# Shaping a minibinder against a beta-hydroxyacyl-ACP dehydratase

The target, a beta-hydroxyacyl-ACP dehydratase from Chromatiaceae: MTQQASIKIPADHPAFTGHFPGRPILPGVVLLDEAARCIAGALSLGPEPLWEISRLKFLRPALPGDQLDLRWSTTAAGDIRFRIERAGEALAEGVLRDATP

The starting design, a minibinder of 80 residues: QRPPPEPVLEIEFDPKNDIRRLTLTVTREGGKIKIVVEYEDVNGDVKTHVKTKPDKDLRAAIRPGFKNGKAVATVFVWKR

Modelled complex:
């Protein structure tokens, strides 16, 4: 039911350039992209999946070198509910559905 | 076969202000599909992007990404 994976945020991730001077953080949409790619790989959805996204919340930024826990589960309706945590504290959560044609 | 999904909206996010929430809403009325992406940044500022297509049978979906040094999200449409 609930599946999980680890996400390592490389300290040299290209998204840290310019985001933000003196305070490098990973933009929330980039964190979503990392998580969505991880889920797509686990579900064998191919290289460029498309998502219906109903709710996304970005609660805390990911930082260079972070080791994150990604958890997700599929509801009876086929939605993928996910949550990303660092040491038990939520960074992001939302609902996706594979919409790849 | 079917044509590939067509990109109809690309949002480039402000590198100075991260977002705290994002929604994709799709509604259908009058033979049209209306696609709305709404997001709120960390300062509470809300932005809305709207795309209307004259074919209510289209589906819409979003792909997050990173392009040209910016966080991006691209909305695609296709027929079932």
């Amino acid at each position: 039911m609930t599946q999980q994976a680890s996400i390592k945020i490389p300290a040299d991730h290209p998204a840290f350039t310019g985001h933000f001077p003196g305070r490098p953080i990973l933009p929330g949409v980039v964190l979503l992209d990392e998580a969505a790619r991880c889920i797509a790989g686990a579900l064998s959805l191919g290289p460029e999946p498309l998502w219906e996204i109903s709710r996304l919340k970005f609660l805390r930024p990911a930082l260079p070198g972070d080791q994150l826990d990604l958890r997700w589960s599929t509801t009876a309706a086929g939605d993928i509910r996910f949550r990303i945590e660092r040491a038990g504290e939520a960074l992001a959560e939302g609902v996706l559905r594979d919409a790849t044609p | 076969q079917r044509p590939p999904p067509e990109p109809v909206l690309e949002i480039e996010f402000d590198p100075k202000n991260d977002i705290r929430r994002l929604t994709l809403t799709v509604t259908r009325e009058g033979g049209k599909i209306k696609i709305v992406v709404e997001y709120e940044d960390v300062n509470g500022d809300v932005k809305t992007h709207v795309k209307t297509k004259p074919d209510k049978d289209l589906r819409a979906a979003i792909r997050p990404g990173f392009k040209n040094g910016k966080a991006v999200a691209t909305v695609f449409v296709w027929k079932r």

The site combines exposed strand edges with neighboring helices and loops. Binder strand 2 forms backbone hydrogen bonds from R20 and L22 to target F58 and L56, and strand 5 does the same from I62 to target W51. Binder F13, I19 and A71 gather around target V29, while binder P5, A61, R63 and F76 surround target L50. Nothing described here has been made or assayed: structures and outcomes alike are computed.

Each step applies an edit to the working design, the best one so far, and is judged against it. Edits always refer to binder residues.

## 1. N17V

With N17V, the modelled complex seems more loosely bound. The loop asparagine only grazes target F20, and valine makes similarly faint contact with target H19 and F20. Nearby, binder P15 loses its packing against target H19, and binder D18 against target P27. The branched side chain may disturb the loop while offering little in return. N17 stays.

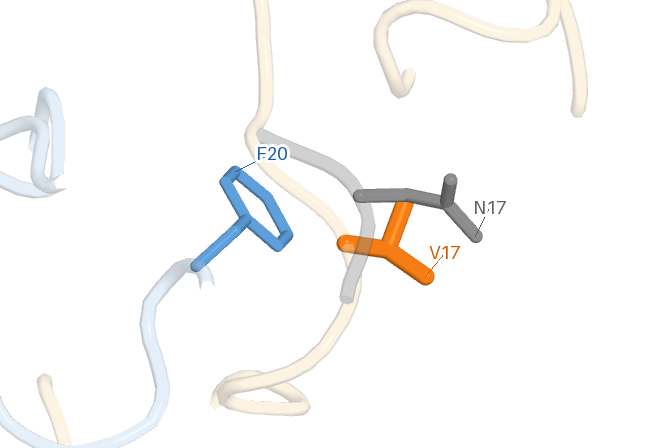
N17V beside target F20, with the old side chain in gray, the new one in orange and target residues in blue. These views use one predicted model apiece and draw its polar contacts as dashes; the text counts only contacts that most of the models share.

## 2. A61E

Predicted binding deteriorates sharply after A61E. Alanine on strand 5 rests against target L50 and W51, whereas the glutamate variant cannot be placed on the target reliably. A longer, charged side chain is plausibly hard to accommodate against this nonpolar patch, and the edit is dropped.

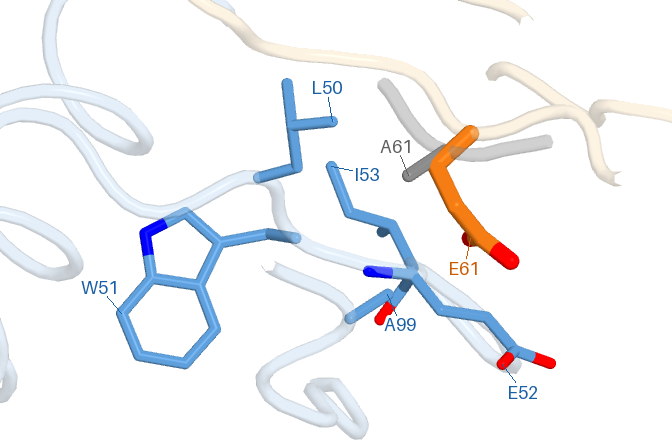
A61E with target L50, W51, E52, I53 and A99.

## 3. V72L

After V72L, the binder is expected to hold the target about as tightly as the working design does. Either side chain on strand 6 merely brushes target V29. Neighboring binder A71 loses its packing there at no evident cost. Position 72 appears peripheral, and valine is retained.

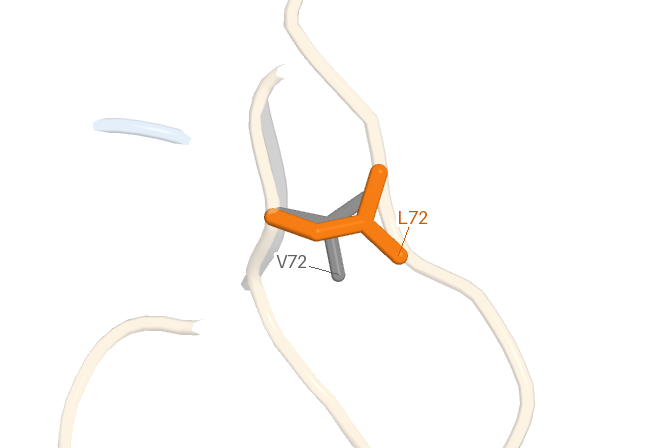
V72L, with no target residue near enough to be drawn.

## 4. F13Y

The F13Y variant is predicted to bind far worse. Phenylalanine on strand 1 lies against target V29; with tyrosine, no dependable arrangement of the complex emerges. The only addition is a hydroxyl, which may crowd the ring's surroundings or be buried without a hydrogen-bond partner. F13 remains.

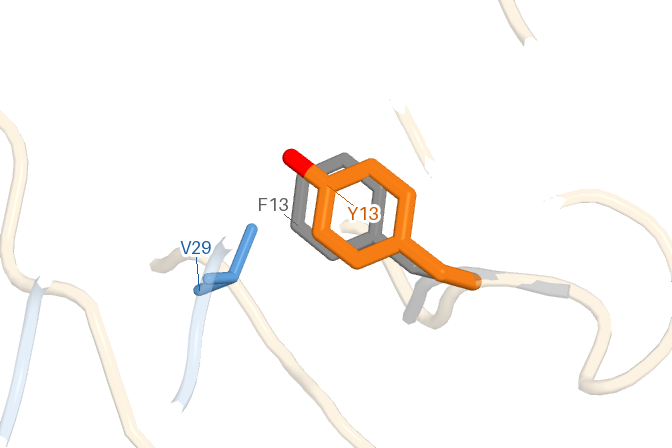
F13Y next to target V29.

## 5. N17M

With N17M, the computed complex appears less tightly bound. In place of asparagine's faint contact with target F20, the backbone at position 17 hydrogen-bonds to target H19, and binder P15 trades its packing against H19 for a similar bond. However, binder D18 loses both its contact with target P27 and its hydrogen bond to the target G28 backbone. As with valine, the cost may lie in unsettling the loop, so asparagine is kept.

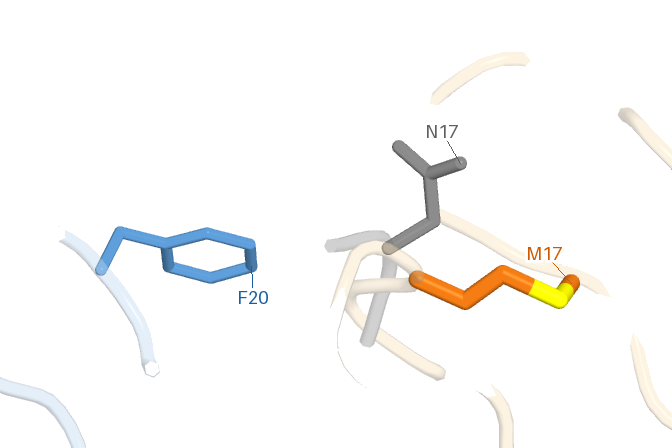
N17M beside target F20.

## 6. P64V

Modelled binding deteriorates greatly after P64V. Proline on strand 5 sits against target helix residues L32 and D33. Valine keeps these contacts and adds target V29, but binder R63 loses its hydrogen bond to the target P49 backbone. Proline's ring may fix a local shape that matters more than the extra contact. The edit is discarded.

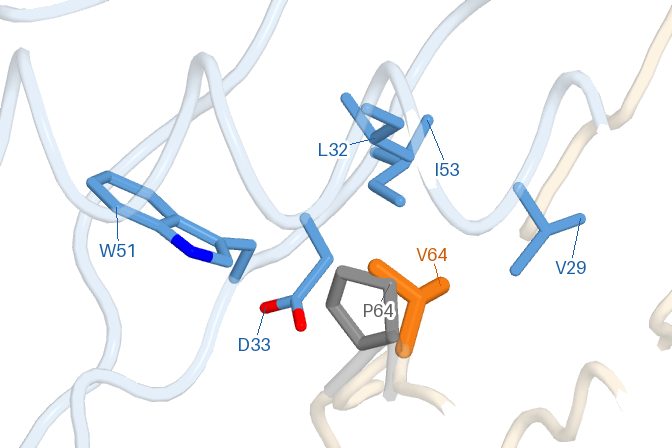
P64V among target V29, L32, D33, W51 and I53.

## 7. P64R

After P64R, the binder is predicted to hold the target much more loosely than the working design does. Proline's fit against target L32 and D33 gives way to a complex of uncertain geometry. Arginine could in principle pair with D33, but, like valine, it lacks proline's backbone constraint, and it is probably too long as well. P64 stays.

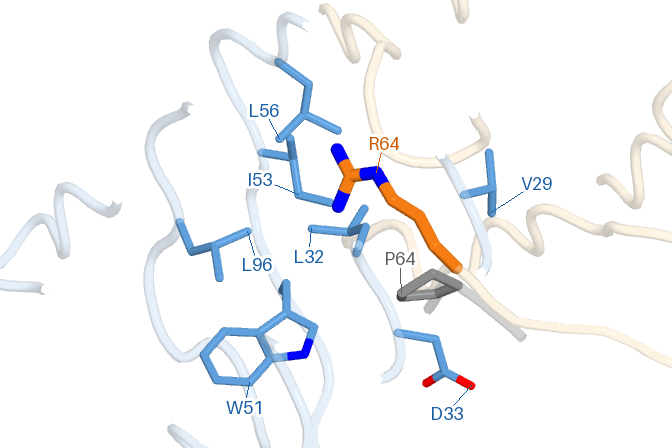
P64R laid onto the earlier design's pose, with target V29, L32, D33, W51, I53, L56 and L96.

## 8. R21S

The R21S variant is predicted to bind better. On strand 2, arginine and serine both only skim target L56, K57 and F58, so the contacts do not explain the gain. One possibility is that a short, neutral side chain sits more easily beside the paired strands and the positive charge of target K57. R21S enters the working design.

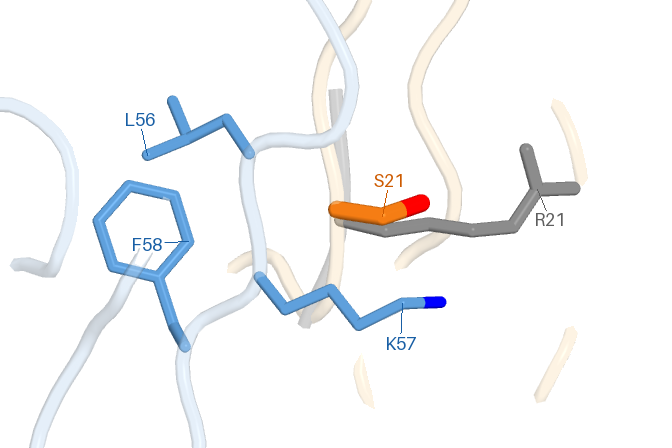
R21S alongside target L56, K57 and F58.

## 9. G65F

With G65F, the modelled complex seems far more loosely bound. Glycine on strand 5 lies just within reach of target V29, V30 and D33, while phenylalanine finds no consistent partner. New contacts from binder S21 to target K57 and binder P64 to target V29 do not compensate. The strand may need glycine's small size or unusual backbone freedom here, and G65 is retained.

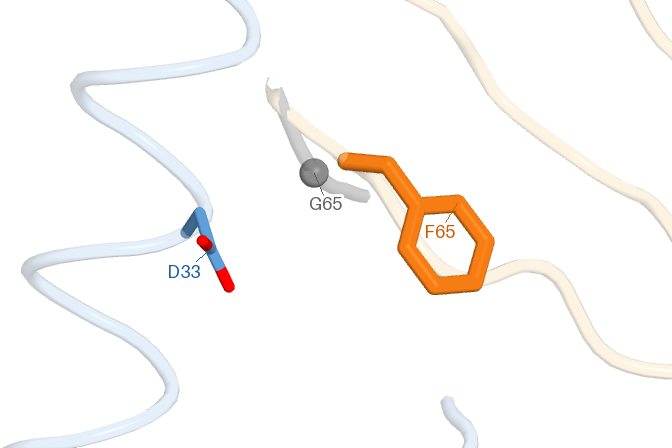
G65F near target D33.

## 10. R20N

Computed binding remains comparable after R20N. This strand 2 residue meets target F58 through a hydrogen bond between backbones, which asparagine preserves. A contact made by the main chain probably leaves some freedom in the choice of side chain. With no gain, R20 stays.

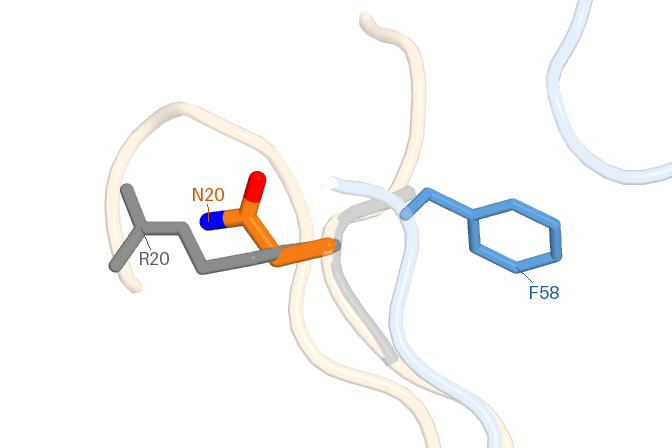
R20N opposite target F58.

## 11. G65W

After G65W, the binder's predicted hold is much looser than that of the working design. Tryptophan presses against target D33, which glycine scarcely reaches, and binder P64 gains contacts with target V29 and I53. Yet binder R63 loses its hydrogen bonds to the backbone of target E48 and P49, along with its packing against target L50. The large ring appears to displace its strand neighbors, and the edit is dropped.

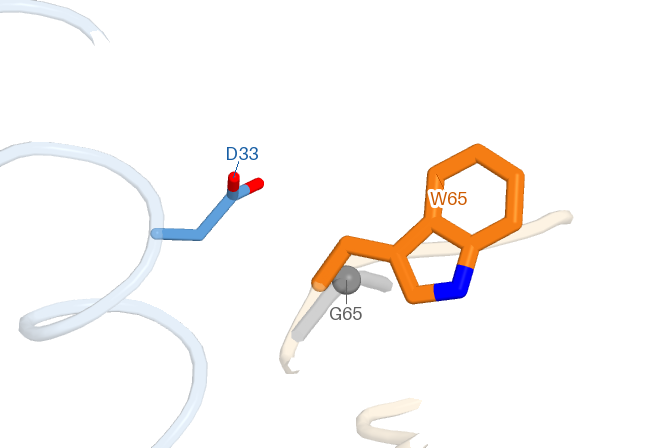
G65W near target D33.

## 12. R63L

The R63L variant is expected to bind far worse. Arginine on strand 5 lies along target E48 and L50, forms a salt bridge with E48, and hydrogen-bonds to the backbone of target E48 and P49. Leucine retains only the L50 contact. Nonpolar packing alone apparently cannot replace arginine's polar grip on this target loop, so R63 remains.

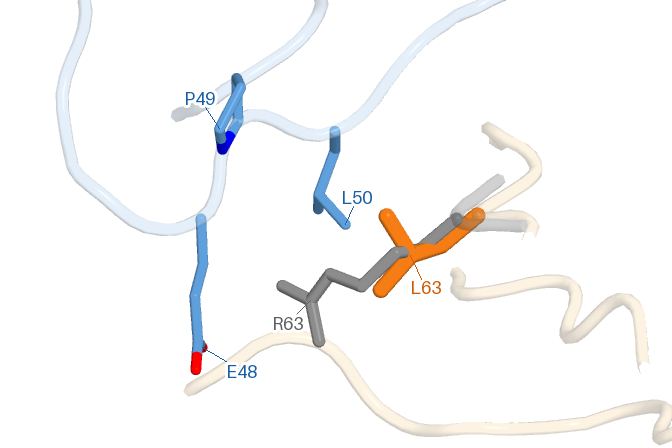
R63L with target E48, P49 and L50.

## 13. G65K

With G65K, the computed complex looks much less tightly bound. Lysine makes only glancing contact with target V29 and D33, much as glycine does, and forms no salt bridge with the aspartate. These contacts do not explain the large loss. Since flexible and aromatic replacements all fare badly, the position probably favors having no side chain. Glycine is kept.

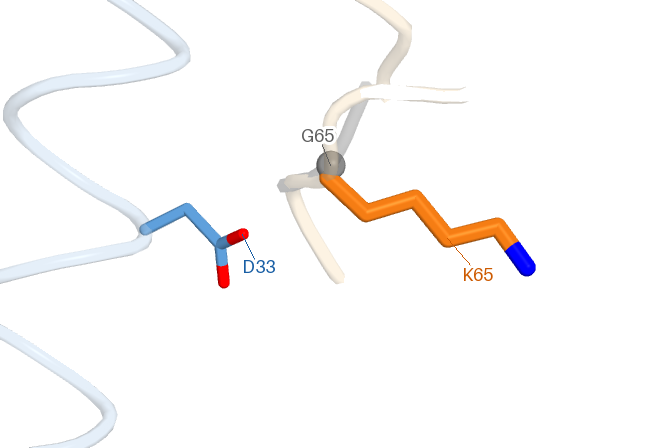
G65K near target D33.

## 14. R63Q

Predicted binding deteriorates after R63Q. Glutamine hydrogen-bonds to target E48 and the target P49 backbone and still meets target L50, but the salt bridge, packing and backbone bond to E48 are gone. The loss is smaller than with leucine, suggesting that neutral hydrogen bonds recover part of what arginine's charge and reach provide. The edit is not kept.

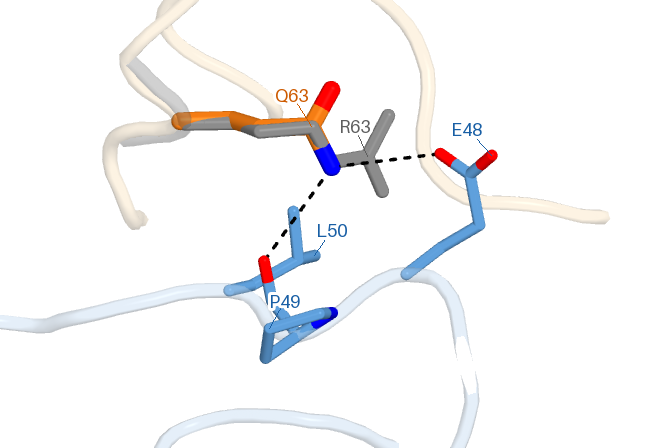
R63Q with target E48, P49 and L50.

## 15. A61L

After A61L, the binder is expected to hold the target far more loosely than the working design does. Leucine extends alanine's contacts with target L50 and W51 to target E52 and A99, and binder L24 now meets target I53. Meanwhile, binder R63 loses its packing against target E48 and its bond to the target P49 backbone, and binder W78 parts from target A99. Together with A61E, this points to limited room, whatever the polarity. Alanine stays.

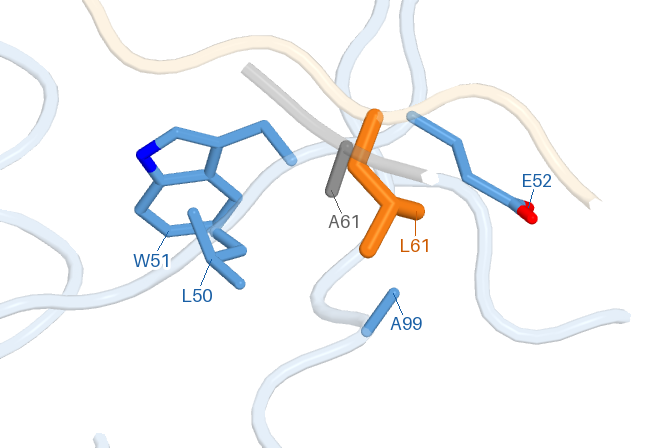
A61L with target L50, W51, E52 and A99.

## 16. S21Q

The S21Q variant is predicted to bind worse. Glutamine, like serine, has only marginal contact with target L56, K57 and F58, leaving no clear structural explanation. Because serine outperforms both neutral glutamine and charged arginine, shortness may matter here beyond any effect of charge. S21 is retained.

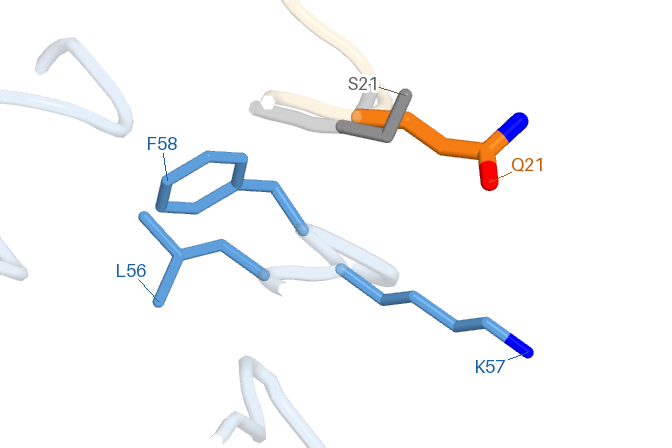
S21Q alongside target L56, K57 and F58.

## 17. W78F

With W78F, the modelled complex seems about as tightly bound. In the working design, this strand 6 tryptophan covers target L50, A99 and P101. Phenylalanine reaches the same residues, and binder L24 gains a contact with target I53. The smaller ring appears sufficient for this nonpolar patch but brings no advantage, so W78 stays.

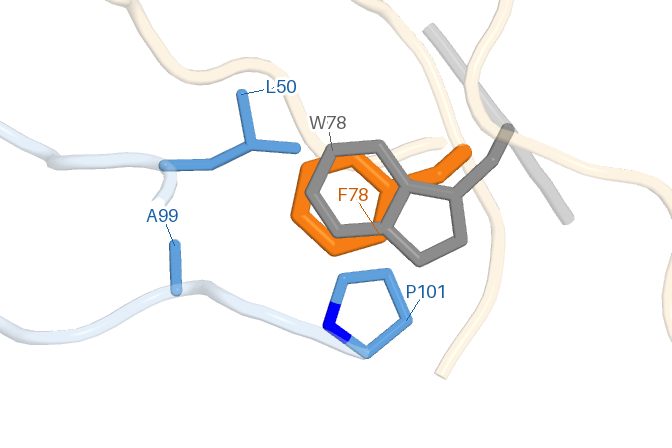
W78F with target L50, A99 and P101.

## 18. F13W

Computed binding remains comparable after F13W. Tryptophan preserves the contact with target V29, while binder R2 and P15 gain contacts with target P101 and P27, respectively. Tolerance of this larger ring suggests that tyrosine's difficulty lies in its hydroxyl more than in overall bulk. The working design keeps F13.

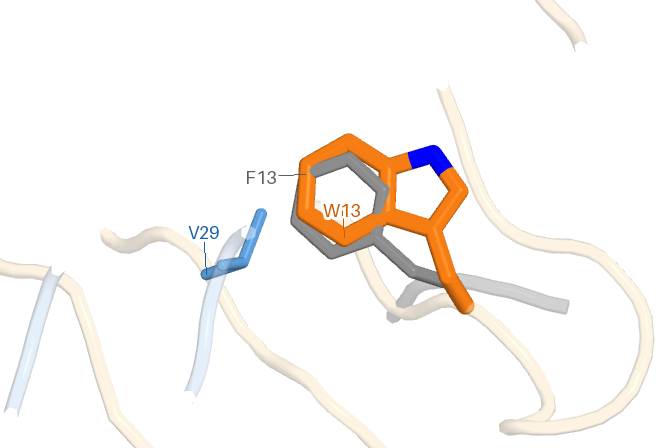
F13W next to target V29.

## 19. L24F

After L24F, the binder is predicted to hold the target more tightly than the working design does. Leucine on strand 2 hardly reaches target W51, E52 and I53, whereas phenylalanine settles against E52. Glutamate has nonpolar carbons beneath its charged tip, and the broad ring may cover these. The other contacts are preserved, and L24F is carried forward.

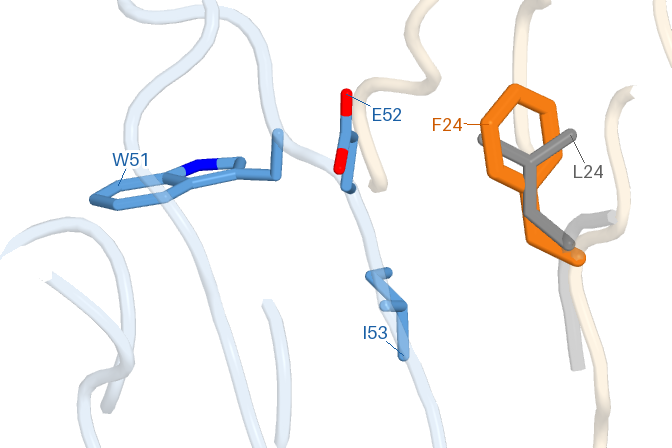
L24F with target W51, E52 and I53.

## The resulting design

The best design overall combines R21S and L24F and is predicted to bind far better than the starting design, with a confidently modelled interface.

Its sequence: QRPPPEPVLEIEFDPKNDIRSLTFTVTREGGKIKIVVEYEDVNGDVKTHVKTKPDKDLRAAIRPGFKNGKAVATVFVWKR

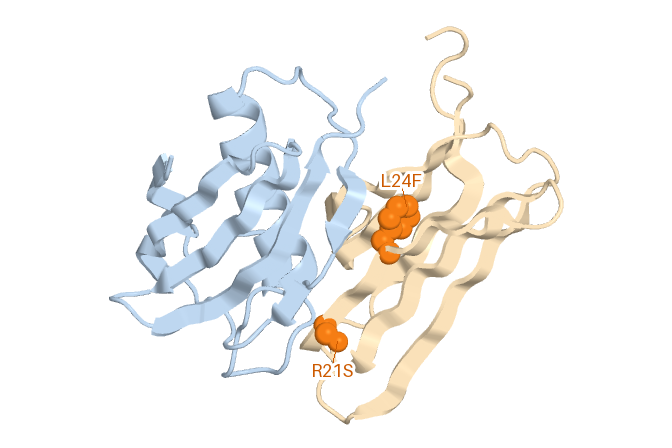
The whole final complex, with the target in pale blue, the binder in pale orange and the side chains changed by R21S and L24F as orange spheres.

## What this target wants from a binder

The predictions favor a binder that pairs with the target's strand edges, through the backbones of binder R20, L22 and I62, and covers the adjacent nonpolar surface. Binder F13, I19 and A71 meet target V29, binder F66 meets target P14, A15 and V30, and binder P5, F76 and W78 meet target L50. Phenylalanine and tryptophan serve about equally at binder positions 13 and 78, but tyrosine at 13 is strongly disfavored.

Binder strand 5 is the most demanding stretch examined. The favored residues are a small alanine at 61, an arginine at 63 to engage target E48 and the nearby loop backbone, proline at 64 and glycine at 65. Larger replacements at 61, 64 and 65 carry heavy predicted penalties, even when they add contacts, as does a purely nonpolar leucine at 63. In the binder loop, hydrophobic replacements for N17 are also disfavored, apparently because they disturb their neighbors.

The predicted gains lie on binder strand 2: a short serine at 21 and an aromatic ring at 24 that reaches target E52, both with the backbone pairing left intact.